Client: What are we starting from?

The target, a nuclear transport factor 2 family protein from Phycisphaerales: MSTTATPTPTSKPAFEMPPMSAEHKATEAVAKKLTEMIGARKNLDAIKELYADNAKHIEVMGGPGCDRITEGKSTLLQKAQQFHDSITIHGHTVGKPLVNGDQFLLPMSLDSTFNEGPMKGMRMNMQETALYTVKNGKISEAKFFYPGCGMDEK

The starting 92-residue minibinder: AFYLVFRLLQPFPSESGSPLSPEELERLEEEYMRWAREELSIEEVRFFRNFFRNFFRMAEEQGGDPRQLSFLSKMLSFFEDYLEELEERERR

Backbone model:
Amino acid sequence: MSTTATPTPTSKPAFEMPPMSAEHKATEAVAKKLTEMIGARKNLDAIKELYADNAKHIEVMGGPGCDRITEGKSTLLQKAQQFHDSITIHGHTVGKPLVNGDQFLLPMSLDSTFNEGPMKGMRMNMQETALYTVKNGKISEAKFFYPGCGMDEK
Amino acid sequence: AFYLVFRLLQPFPSESGSPLSPEELERLEEEYMRWAREELSIEEVRFFRNFFRNFFRMAEEQGGDPRQLSFLSKMLSFFEDYLEELEERERR
Repeated sequence: MSTTATPTPTSKPAFEMPPMSAEHKATEAVAKKLTEMIGARKNLDAIKELYADNAKHIEVMGGPGCDRITEGKSTLLQKAQQFHDSITIHGHTVGKPLVNGDQFLLPMSLDSTFNEGPMKGMRMNMQETALYTVKNGKISEAKFFYPGCGMDEK
Repeated sequence: AFYLVFRLLQPFPSESGSPLSPEELERLEEEYMRWAREELSIEEVRFFRNFFRNFFRMAEEQGGDPRQLSFLSKMLSFFEDYLEELEERERR
């Protein structure tokens, strides 16, 4: 028979959230830093500082000649540099991270125009959410979702 | 996916950085369609139908270049038709 006393409420008991885990707090610290750096337009520096050396990006889809999964911080930096060189940014926003355990969701937007290639001059205002996984205080994985994909408007 | 979005819309580097010729654009369209038939599951086809729908609407709203609109419209039509074909097969 348990003799554990019930917590003494001051009024009607409400659900009380358990304390955040050390894992959650560590993840929250990375999320905060990433959000700050992206908000300051320090996207490449964020990869340099916050990603594990073997981190990977997982896209929803690959394409012809375009891998769905990219592995390695150096490769990620090279691709990020090429991408940023190919666009003119009109606006870039980052939302509030939603943190749980060793992961966080980060909504982002990018309003940009292609400055090269067959779509040169096309302006796009895009939104996405990224799911980051944190291991040993570093981002080990980012999985990306375009929020408008899959919506059928009628 | 911002990087990926740009790569899906421009899946190969142009040597000149100029807009593709009509012939190059046609080859891109055909390569894309062939790749989709060979490589994609029904769920992945649904993703591309939604992807091209979104970007066609976006380009249309800004009064986009006719060649760009034509490309996006063709891809959208292809993925709409192909998705319907695959859904019909699953009902059997």

Consultant: All structures and binding effects here are predictions, not measurements. Binder F2 lies against target F83, M108, L110 and M126, and the first helix follows along target M61, F114 and M124. Binder W35 covers target G62 to P64, while the third helix reaches target M61, M122 and M124. This design is our first baseline.

Client: What about R to K at position 7 and R to Y at position 49 of the binder?

Consultant: The variant is predicted to bind worse. K7 touches target C66 as R7 did, and position 49 has no steady contact either way. Elsewhere, binder N50 and F71 lose contacts, but the cause is unclear.

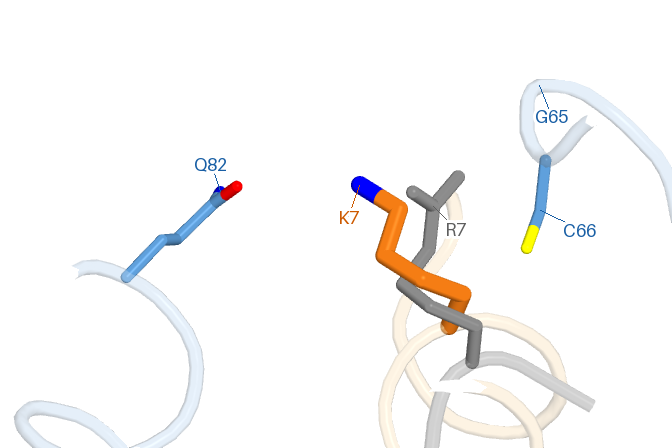
R to K at position 7 near target C66 and Q82, with the old side chain gray, the new orange and target residues blue. Here and below, any dashes link polar atoms that lie close in one sampled model; a bond that most other predictions lack is treated as absent in the text.

Client: And P to V at position 11 with F to W at position 47?

Consultant: Predicted affinity decreases. V11 gives up a faint touch on target P64. W47 keeps target M61 and gains a hydrogen bond to target Y146's backbone, but leaves target V60. The pose shifts, perhaps to accommodate the larger ring.

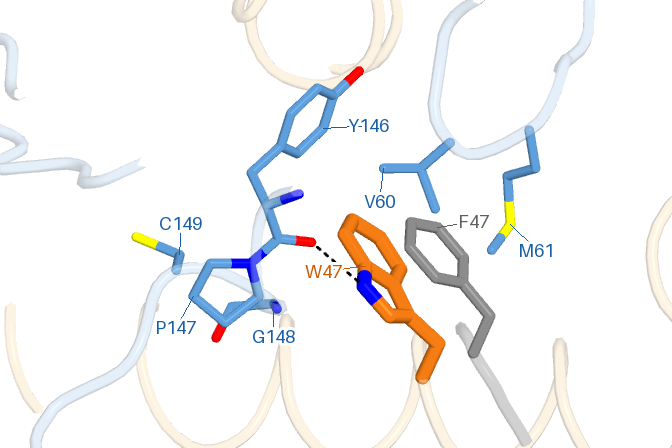
F to W at position 47, near target V60, M61 and Y146.

Client: Y to G at position 3, plus M to L at position 58?

Consultant: This variant is predicted to bind far better and becomes the baseline. Y3 lay against target K79 and F83, whereas G3 only grazes F83. L58 adds target M122 to the existing M124 contact. Removing bulk may ease the first helix's fit, or leucine may suit the methionines; the effects aren't separated.

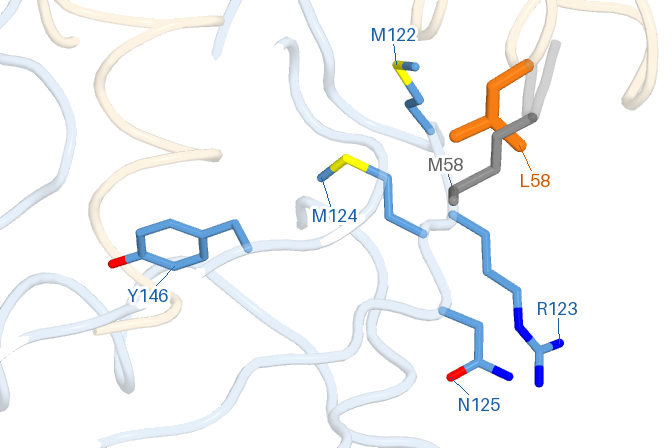
M to L at position 58, near target M122 and M124.

Client: How about A to V at position 1 and R to S at position 53?

Consultant: They are predicted to destabilize the complex greatly, leaving no reliable pose. A1 sat against target F144, its backbone hydrogen-bonding to target E59 and Y146, while R53 had no steady partner. Branched valine may crowd the terminus.

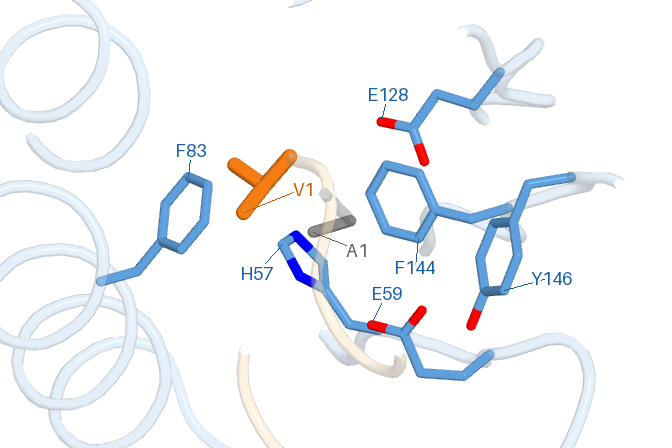
A to V at position 1, near target E59, F144 and Y146.

Client: N to Q at position 50 with Q to D at position 62?

Consultant: Predicted affinity falls sharply, and the binder cannot be placed confidently. N50 and Q62 hydrogen-bonded to the backbones of target G150 and R123, respectively. Such bonds depend on reach, which both replacements alter.

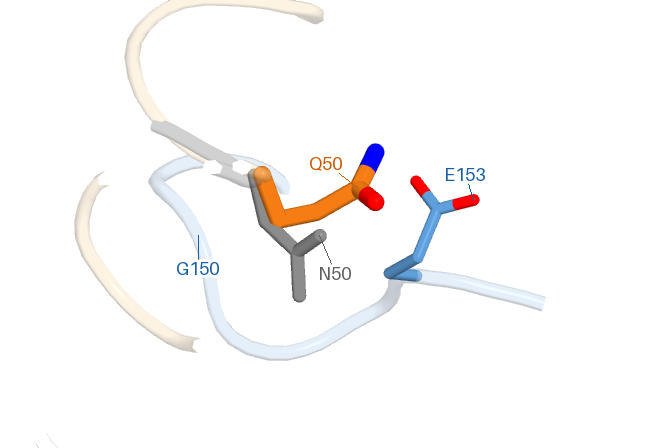
N to Q at position 50, overlaid on the earlier pose near target G150 and E153.

Client: What of A to L at position 1 and F to Q at position 47?

Consultant: Expect a much weaker binder. L1 loses the backbone bonds to target E59 and Y146, and polar Q47 abandons the hydrophobic contact with target V60 and M61. Either loss could be responsible.

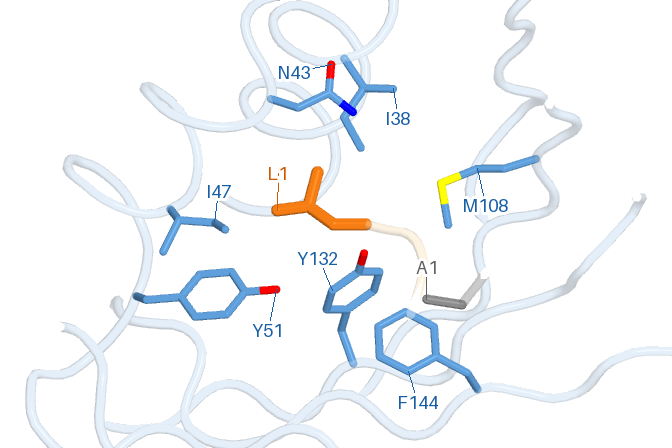
A to L at position 1 near target N43, M108 and F144, with the old binder overlaid on the new pose.

Client: G to Y at position 3, with L to F at position 58?

Consultant: The pair is predicted to be very harmful. Y3 touches target C66, K79 and F83, but F58 keeps only target M124, and binder F55 also loses target M122. More contact at position 3 evidently doesn't ensure a better fit.

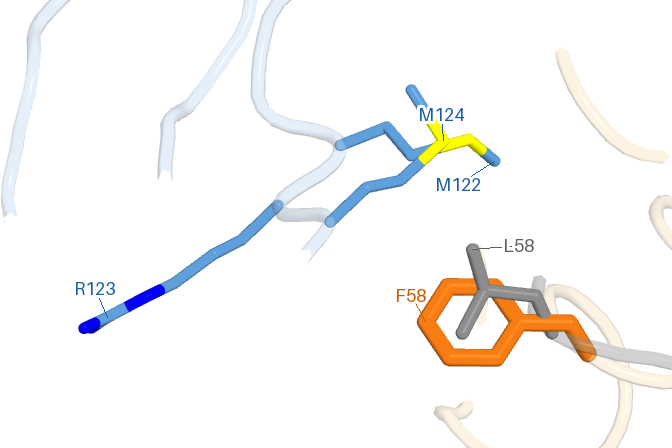
L to F at position 58, near target M122 and M124.

Client: N to R at position 50 and F to W at position 51?

Consultant: That variant is predicted to bind far worse. R50 trades the hydrogen bond to target G150 for contact with target E153. W51 leaves target C149 and merely brushes target M151. Both may be too large here.

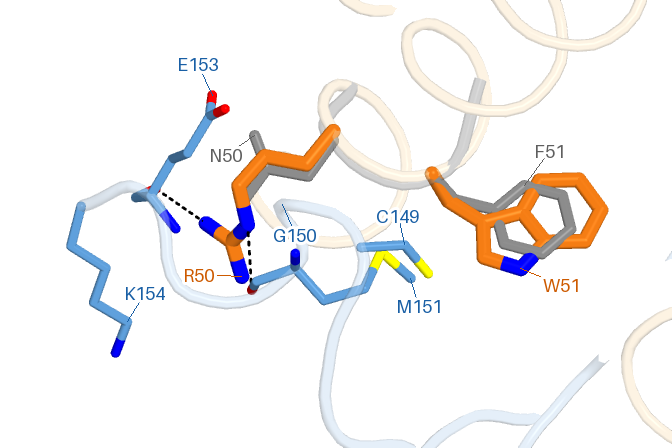
N to R at position 50 and F to W at position 51, near target C149, G150 and E153.

Client: R to Q at position 7 alongside F to H at position 51?

Consultant: Predicted affinity drops steeply. The two positions still touch target C66 and C149, respectively, so their own contacts explain little. Elsewhere, binder A1 loses its bond to target Y146, and binder L4 and F6 lose contacts.

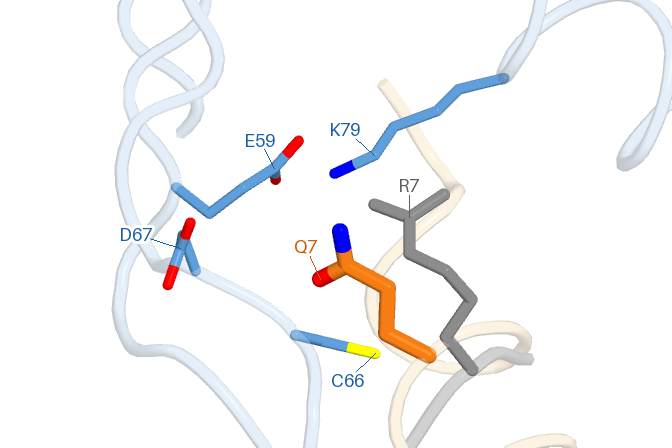
R to Q at position 7, near target E59, C66 and K79.

Client: L to A at position 25 and W to A at position 35?

Consultant: These are predicted to destabilize the complex severely. W35 covered target G62, G63 and P64, but alanine reaches only P64. A broad ring probably suits the exposed backbone of a glycine-rich loop. L25 had no steady target contact, though it could support the binder's fold.

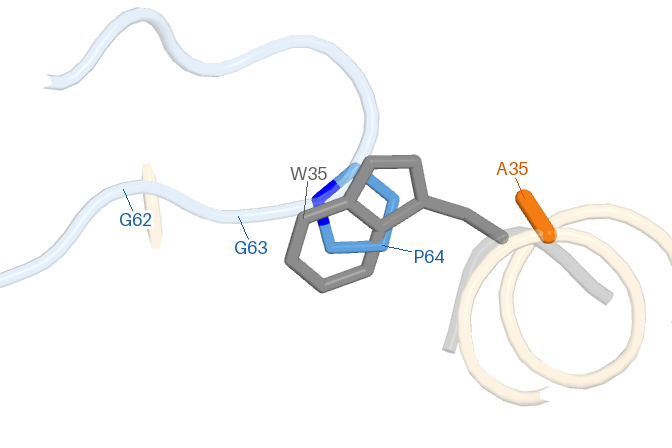
W to A at position 35, near target G62, G63 and P64.

Client: F to Y at position 2, with N to S at position 50?

Consultant: This is expected to be a far weaker binder. Y2 makes hydrogen bonds to the target backbone at M108, M126 and E128, yet loses packing against M108 and S109. S50 loses the bond to target G150. The new bonds may not repay burying a hydroxyl among hydrophobic residues.

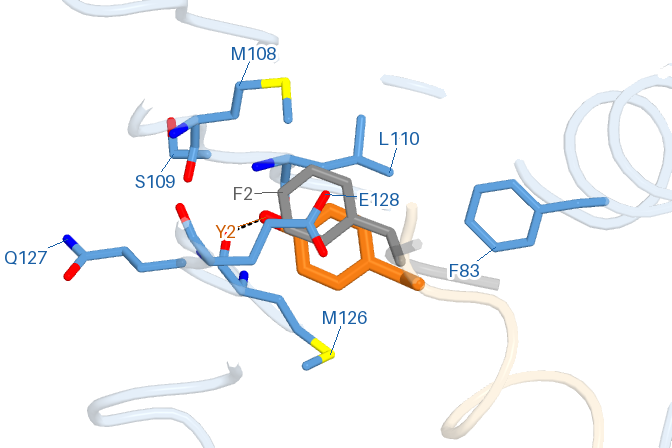
F to Y at position 2, near target F83, M108, M126 and E128.

Client: P to S at position 13 and K to Y at position 74?

Consultant: Predicted affinity increases, and both join the baseline. S13 just brushes target G117 and P118, where proline had no steady contact, and position 74 has none before or after. The benefit may be indirect: binder R7 gains a salt bridge with target E59, although it also nears the like-charged target K79.

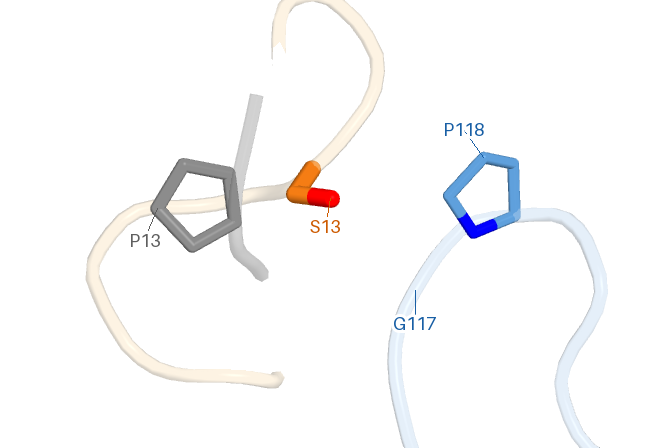
P to S at position 13, near target G117 and P118.

Client: L to N at position 8 with F to L at position 55?

Consultant: The variant is predicted to bind far worse, with no dependable pose. L8 rested on target G62, and F55 on target M119, M122 and M124. Both hydrophobic contacts are altered, so this variant alone cannot assign blame.

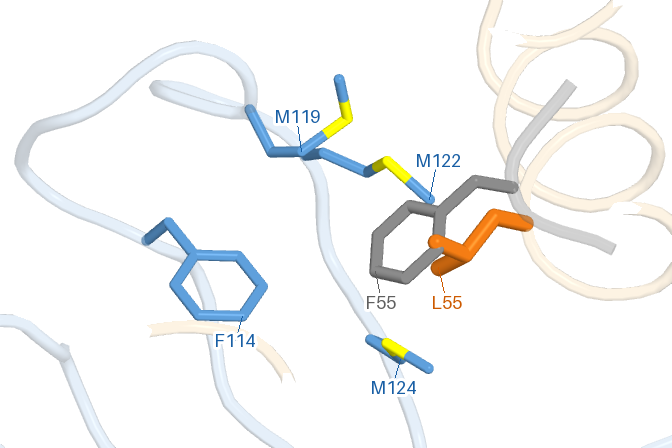
F to L at position 55, near target M119, M122 and M124.

Client: A to S at position 1 and F to P at position 2?

Consultant: Together they are predicted to be harmful. S1 adds a side-chain hydrogen bond to target E59, and its backbone bond moves from target Y146 to E128. P2 retains target F83, L110 and M126 but loses M108 through S109, Q127 and E128. Proline lacks phenylalanine's reach, which probably matters here.

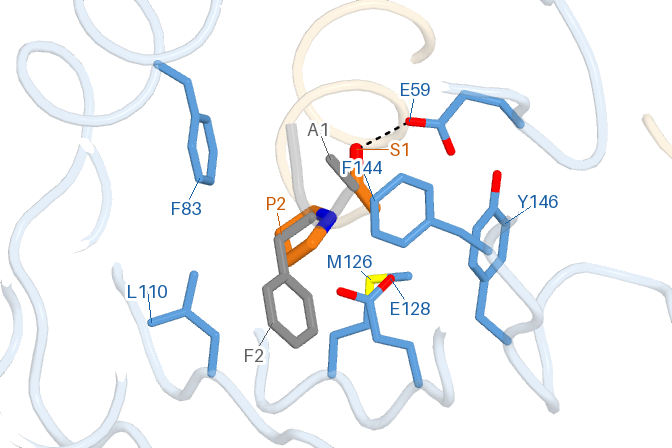
A to S at position 1 and F to P at position 2, near target E59, F83 and E128.

Client: F to P at position 2 with F to Q at position 6?

Consultant: Predicted affinity decreases greatly. P2 now touches only target F83. Q6 hydrogen-bonds to target S86 but loses target Q82 and E116. Removing both rings probably leaves the hydrophobic surface around target F83 poorly covered.

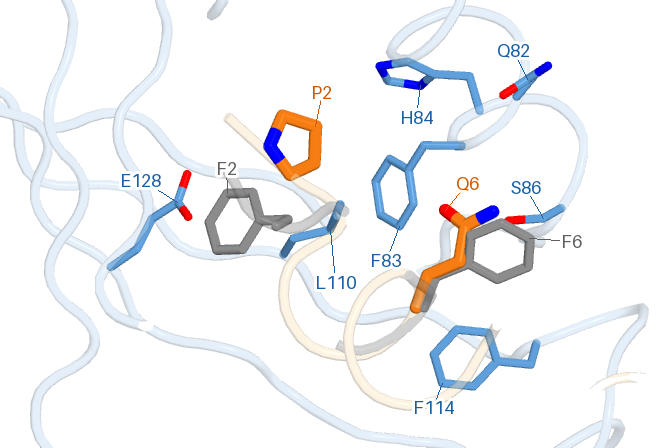
F to P at position 2 and F to Q at position 6, near target F83, S86 and F114.

Client: A to S at position 1 with L to N at position 8?

Consultant: It is expected to be a much weaker binder, without a trustworthy pose. Both variants carrying N8 end this way, whereas S1 has appeared in a defined pose. That points toward the loss of leucine against target G62.

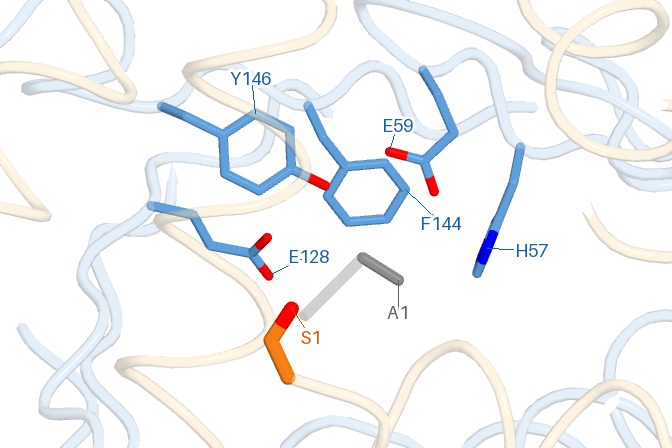
A to S at position 1, overlaid on the earlier pose near target E59 and Y146.

Client: And A to S at position 1 with F to L at position 55?

Consultant: This combination is predicted to bind better, and becomes the baseline. S1 keeps alanine's backbone bonds and target F144 contact, adding a side-chain bond to target E59. L55 retains only target M119. Neither earns the credit alone, but their success together further implicates N8 in the variants that carried it.

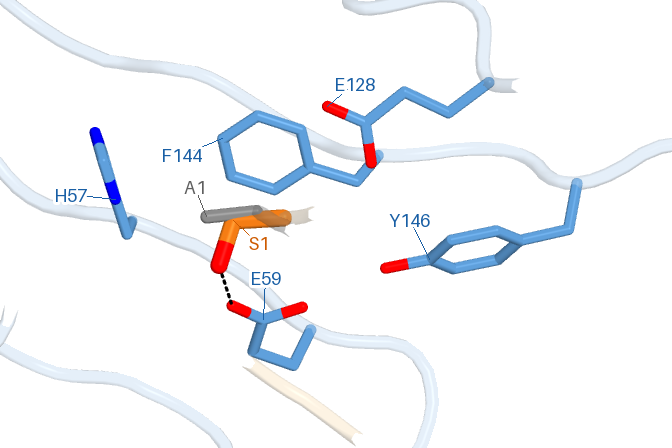
A to S at position 1, near target E59, F144 and Y146.

Client: Which design comes out best?

Consultant: That one, carrying S1, G3, S13, L55, L58 and Y74. It is predicted to bind far better than the start, with a confidently modelled interface.

Its sequence: SFGLVFRLLQPFSSESGSPLSPEELERLEEEYMRWAREELSIEEVRFFRNFFRNLFRLAEEQGGDPRQLSFLSYMLSFFEDYLEELEERERR

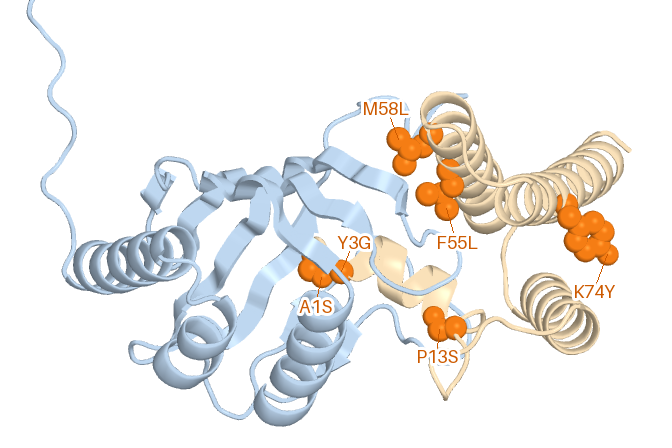
The whole final complex, with the target pale blue, the binder pale orange and changed side chains as orange spheres.

Client: So what does this target want?

Consultant: The predictions favor a small first residue bonding to target E59 and Y146, then phenylalanine at position 2 against target F83, L110 and M126. They favor hydrophobic cover from binder F6 on target F83, and from binder L8, W35 and F47 along target V60 to P64. Glycine at position 3 paired with leucine at 58 does well, and leucine suffices at 55 beside the target's methionines. Useful polar contacts appear to be binder R7 with target E59, and binder Q62 with target R123's backbone.

Since replacements came in pairs, individual preferences remain inferences. The predictions argue against bulk at position 1, proline or tyrosine at 2, polar residues at 6, 8 and 47, shrinking W35, and disturbing N50 or F51.